The target is EACC1, effector-associated constant component 1 from Streptomyces.

Target sequence: MRVDVRVTAEADELRSLHNWLRADTDIRRSSSLTLQEQPPEPGQMGSLVDVIQLVTDNGWSAASFVVALAAWKRTRPQDPRIEIRRGDTVIVLTQCSDDEIDRVVRALETPAADAAPEA

Starting minibinder: HPIIRKELKLLRLAKKRLKHPSRMIDNFSEVLDEREKNPDEKKIEEFSELIRKYLAYKFKREGSAKEFKKIEKEV

The two are predicted to dock like this:
């Protein structure tokens, strides 16, 4: 499974998050974390798009990942918005309430077909 | 600050009891130490809830959720 993490902040914030996530043993043992800078898309006015790419297998802990993201967000004075992208699904972490965290964890534990809208 | 001291004790006990303690525990401790300089009770309580949620998941993954409940009561 591949998950991309973006924050609406300066590149230093994403680097800070990358270092934070590397401290978690379950993420390190079951996942590959790569900090990538991407060129701006055509039409963008020179903005850099930075992303943390997480590639994981069946041994990963979505709960550890989401709580680690929430904890990091609460350490930041800027309170950056965190986007988690899996395929076509985008999940946003904003308030870091227990309910929001649990919803995000369930979404990441659910296969993409089960996360599909009512169809 | 009593909430910070309680959470720091919990983190220390968790580090001893987990078979595979995460370096994240050290990160949490460093944040709490920093926040004692300018305590904000609401922010401390919110962060404490996240710490406990994180630790609960770690103990559950090791099959020791009962052990976490024991240390949580000790603090």

Every structure and binding effect here comes from computation, not measurement.

Problem: The first step makes the binder mutations M24K, N27Y and Y54N. Met24 and Asn27, in helix 2, rest against the target's Trp20, while Tyr54, in helix 3, meets target Asp24 and Val67. With only these differences from the start, would binding stay the same?

Solution: No, predicted binding falls sharply, so the starting design stays. The binder shifts: Lys24 pairs with target Asp24 and Asp26, Tyr27 moves toward target Ala71, and Asn54 hardly makes contact. Backbone hydrogen bonds to target Ala23 disappear, and the new pose apparently cannot replace what it gives up.

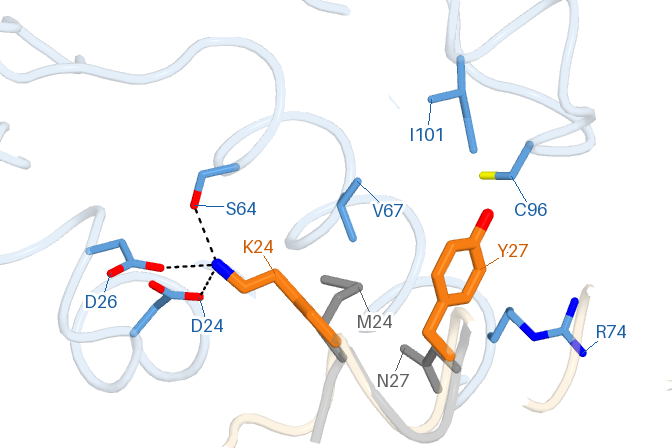
M24K and N27Y, with the old binder laid onto the new pose, show old side chains in gray, new ones in orange and target residues, including Asp24, Asp26 and Val67, in blue. Each close-up shows one of several predicted models, with close polar atoms joined by dashes; the discussion ignores those that don't recur across predictions.

Problem: Binder Lys53, in helix 3, touches target Val67 and Ile101 and forms a salt bridge with target Asp102. The binder's His1 and Lys60 make no steady contact. Are H1S, K53M and K60A together an upgrade?

Solution: Yes, they are a predicted upgrade, and all three carry forward. Met53 keeps both hydrophobic contacts without the salt bridge. An uncharged chain plausibly suits this greasy patch, though the step does not isolate it.

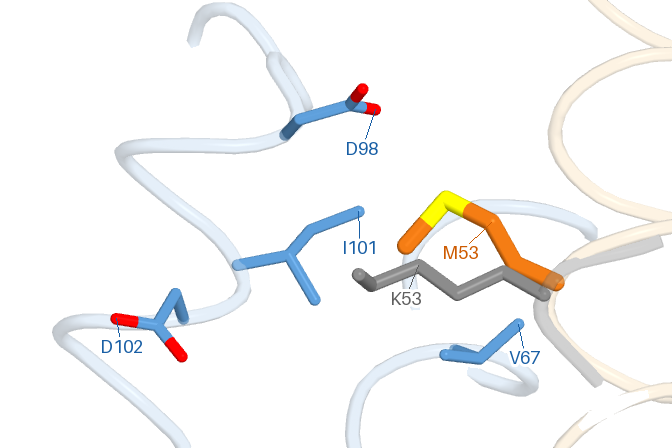
K53M is shown with target Val67, Ile101 and Asp102.

Problem: In binder helix 3, Leu50 sits against target Ala70, Ala71 and Arg74, Tyr57 touches target Ala63, and Lys58 pairs with target Asp24 and Asp26. Should we worry that L50F, Y57F and K58R might wreck binding?

Solution: Yes, predicted binding is far worse, and no reliable pose emerges. The swaps look conservative, but a ring at 50 or a larger charged group at 58 might crowd a close fit. There are no contacts to confirm this.

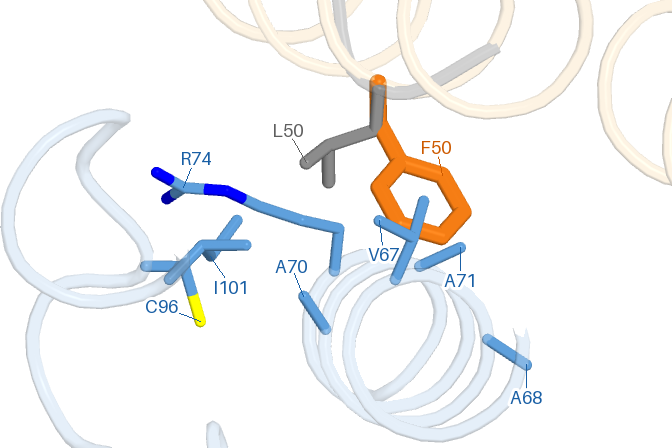
L50F, laid onto the earlier pose, is shown with target Ala70, Ala71 and Arg74.

Problem: Binder Arg61, in helix 3, forms a salt bridge with target Asp26 and touches target Ser61. If R61A were the only difference from the best design so far, would binding stay the same?

Solution: Yes, it is predicted to stay about the same, and the mutation is not kept. Ala61 loses those contacts, which seem dispensable, perhaps because binder Lys58 also pairs with that aspartate.

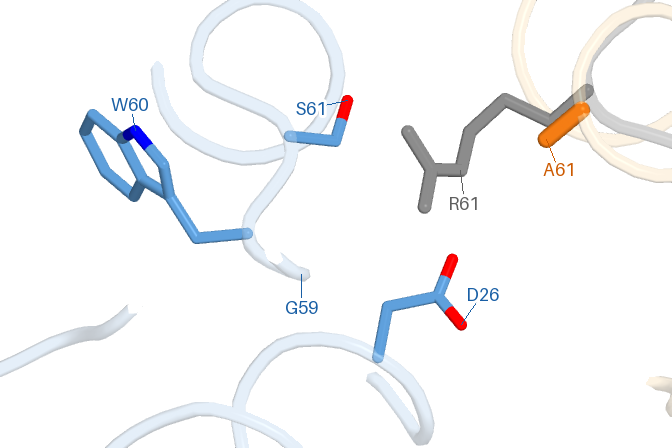
R61A is shown with target Asp26 and Ser61.

Problem: Binder Met24 lies against target Trp20 and Ala23, and its backbone hydrogen-bonds to that alanine. Is M24I an upgrade?

Solution: No, it is a predicted downgrade. Ile24 keeps the same contacts, while those of binder Ser22 and Arg23 rearrange. The contacts give no clear explanation, but branched isoleucine may fit less comfortably than flexible methionine.

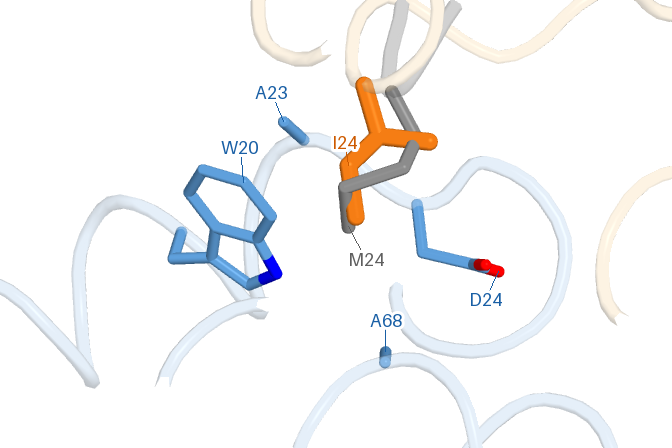
M24I is shown with target Trp20 and Ala23.

Problem: Binder Glu49, in helix 3, sits near the target's Asp98, another negative charge. Is there reason to fear that E49R will damage binding?

Solution: No, it is expected to enhance binding, and it joins the best design so far. Arg49 forms a salt bridge with target Asp98 and a hydrogen bond to the backbone of target Cys96. Turning repulsion into attraction is the likely benefit.

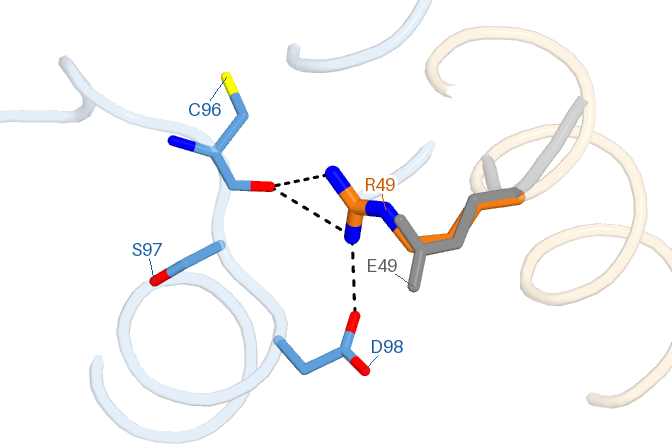
E49R is shown with target Cys96, Ser97 and Asp98.

Problem: Binder Arg35, in helix 2, hydrogen-bonds to the backbone of target Arg74. The binder's Leu8 and Ser64 have no lasting target contact. Would binding stay the same with L8K, R35Y and S64K?

Solution: Yes, computed binding is about level, and none is kept. Tyr35 makes the same backbone bond, and neither new lysine engages the target.

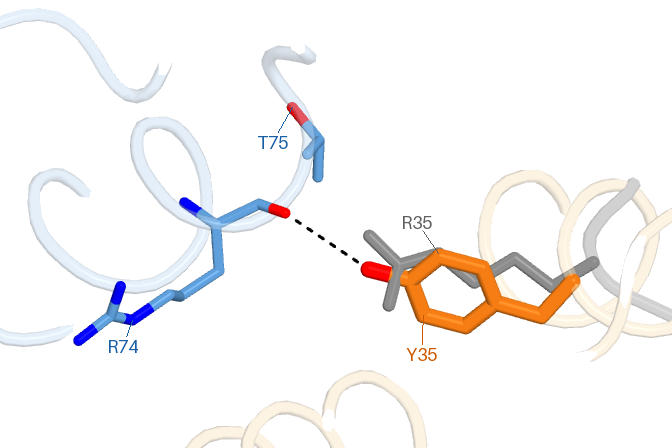
R35Y is shown with target Arg74 and Thr75.

Problem: Is R35Y alone, replacing that same partner of the target's Arg74 backbone, an upgrade?

Solution: No, it is predicted to be a sideways move, so Arg35 stays. Tyrosine again preserves the hydrogen bond, suggesting that reach and a donor group matter more here than charge.

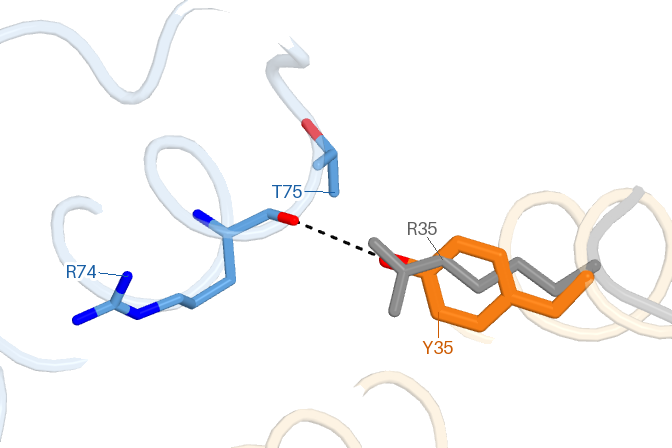
R35Y alone is shown beside target Arg74 and Thr75.

Problem: Binder Arg23 touches target Ala23, Tyr57 covers target Ala63 and Val67, and Arg61 reaches target Asp26, Gly59 and Ser61. Should R23H, Y57P and R61F worry us?

Solution: Yes, binding is predicted to worsen. His23 keeps its contacts, but Pro57 and Phe61 lose theirs. Since removing Arg61 is tolerated earlier, proline is the likeliest culprit: it gives up packing and can kink helix 3.

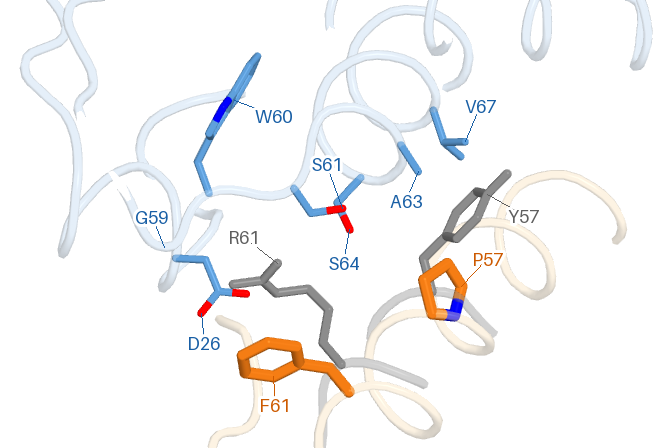
R61F and Y57P are shown with target Asp26, Ser61, Ala63 and Val67.

Problem: Binder Glu7, in helix 1, has no steady partner on the target. Would E7M alone leave binding the same?

Solution: Yes, modelled binding is about the same, probably because Met7 also stays out of the interface. Glu7 remains.

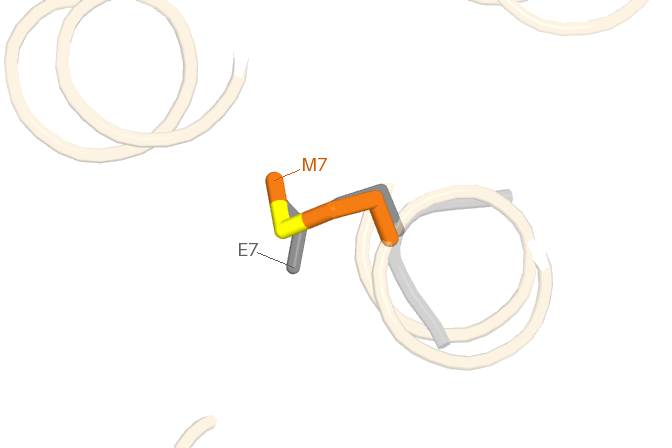
E7M is shown with no target residue close enough to draw.

Problem: The binder's loop residue His20 hydrogen-bonds to target Arg29, Asn27 touches target Trp20, and Arg35 bonds to the target's Arg74 backbone. Do H20D, N27M and R35L make an upgrade?

Solution: No, they make a predicted downgrade. Asp20 forms a salt bridge with target Arg29 and Met27 adds contact with target Ala23, but leucine's side chain cannot supply the bond at 35. That loss may outweigh the gains, though the effects cannot be separated.

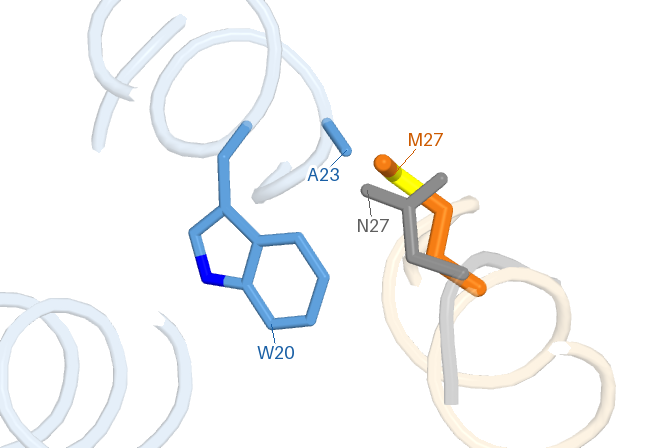
N27M is shown with target Trp20 and Ala23.

Problem: Ser22, in the same binder loop, hydrogen-bonds to the target backbone at Ala23 and Thr25. Binder Arg23 also meets that alanine, and Met53 covers target Val67 and Ile101. Should we fear for binding with S22H, R23M and M53F?

Solution: Yes, it is expected to weaken. Met23 and Phe53 keep their partners, but His22 merely leans on target Thr25. Losing the small serine's hydrogen bonds is a plausible cause.

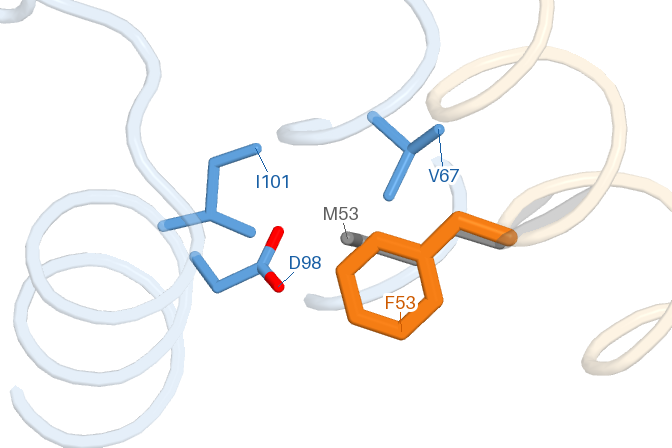
M53F is shown with target Val67, Asp98 and Ile101.

Problem: Binder Phe47, in helix 3, presses against target Ala71 and Thr75. If F47I were the only change, would binding hold steady?

Solution: No, predicted binding decreases. Ile47 only grazes target Arg74, and binder Arg35 loses its bond to that residue's backbone, although binder Lys43 gains one. Isoleucine seems too short to fill the ring's place.

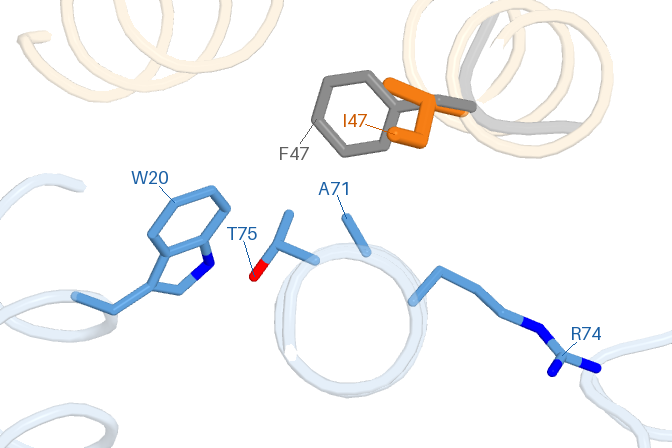
F47I is shown with target Ala71, Arg74 and Thr75.

Problem: Binder Asn27 touches target Trp20, Arg49 pairs with target Asp98, and Lys58 with target Asp24 and Asp26. Are N27M, R49M and K58Y an upgrade?

Solution: No, the prediction is a downgrade. Met27 and Met49 both pack against the target, and Tyr58 hydrogen-bonds to target Asp24 and the Asp26 backbone. The salt bridges are gone, however, and neutral contacts probably serve these acidic patches less well.

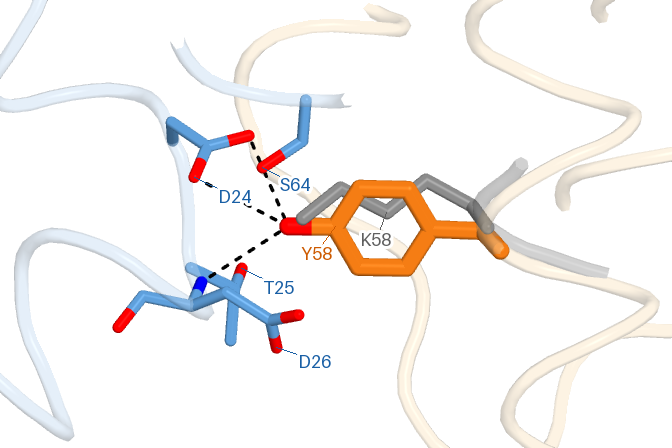
K58Y is shown with target Asp24, Asp26 and Ser64.

Problem: Binder Ser29 belongs to helix 2 but makes no steady target contact. Should we worry about S29A?

Solution: No, it seems to leave predicted binding alone, and it is not kept. Ala29 finds no partner either, which likely explains the indifference.

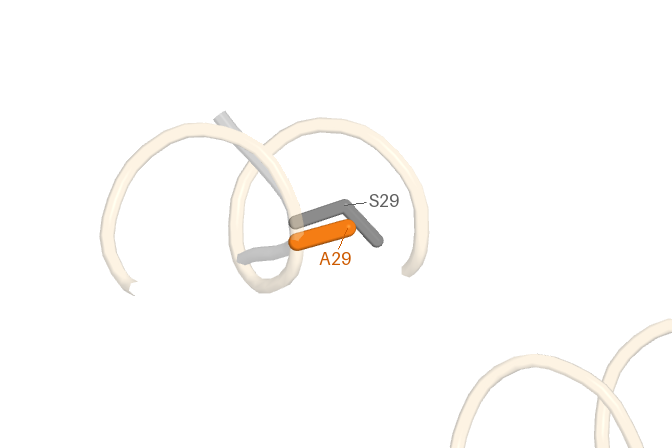
S29A is shown with no target residue within drawing range.

Problem: Binder Pro2 begins helix 1 and does not engage the target. Is P2R an upgrade?

Solution: No, it is a sideways move in predicted binding, so Pro2 stays. Arg2 makes no lasting contact, suggesting that added positive charge does little without a partner.

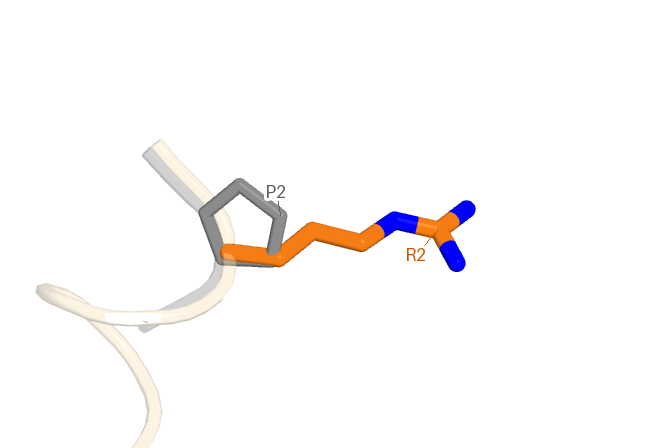
P2R is shown with no target residue near enough to include.

Problem: Binder Arg49 pairs with target Asp98, Tyr54 meets target Asp24, Ser64 and Val67, and Lys58 bridges target Asp24 and Asp26. Might R49T, Y54A and K58E wreck binding?

Solution: Yes, predicted binding is far worse, with no dependable pose. The likely reason is cumulative: the salt bridges and tyrosine ring go, and Glu58 would face two like charges.

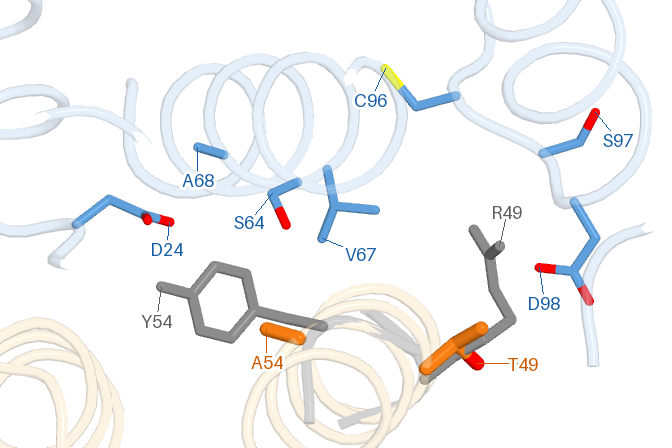
Y54A and R49T are shown with target Asp24, Val67 and Asp98.

The best design overall carries H1S, E49R, K53M and K60A. It has a confidently modelled interface and is predicted to bind far better than the start.

Final sequence: SPIIRKELKLLRLAKKRLKHPSRMIDNFSEVLDEREKNPDEKKIEEFSRLIRMYLAYKFAREGSAKEFKKIEKEV

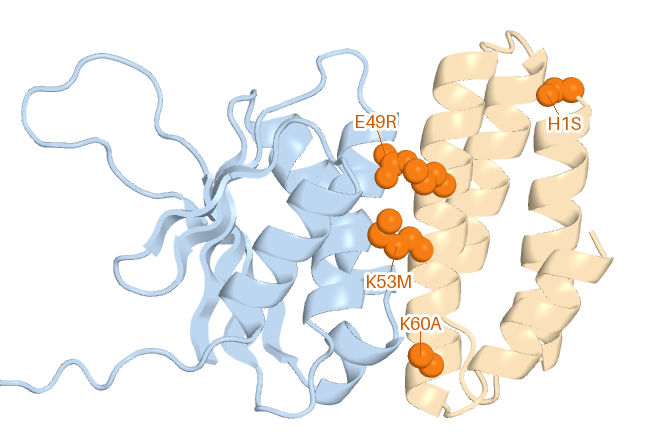
The final complex shows the target in pale blue and the binder in pale orange, with side chains that differ from the start as orange spheres.

The predictions favor a binder that covers the target's Trp20, Val67, Ala71 and Ile101 with well-fitted hydrophobic side chains. Methionine at binder position 24 and phenylalanine at 47 each beat isoleucine directly. The binder's Leu50, Met53, Tyr54 and Tyr57 have support from combined mutations, while its Phe28 and Val31 pack against the target but go untested.

Around that core, the predictions favor positive charge facing the target's aspartates, most clearly binder Arg49 opposite target Asp98, and probably Lys58 opposite target Asp24 and Asp26. They also appear to favor hydrogen bonds to the target backbone, from a small serine at 22 and a long donor, arginine or tyrosine, at 35. Binder Arg61 and the tested positions outside the interface leave more freedom. The things to avoid are acids facing acids and poorer-fitting shapes in the core and, less certainly, charge at 24, a small residue at 54 and proline within helix 3.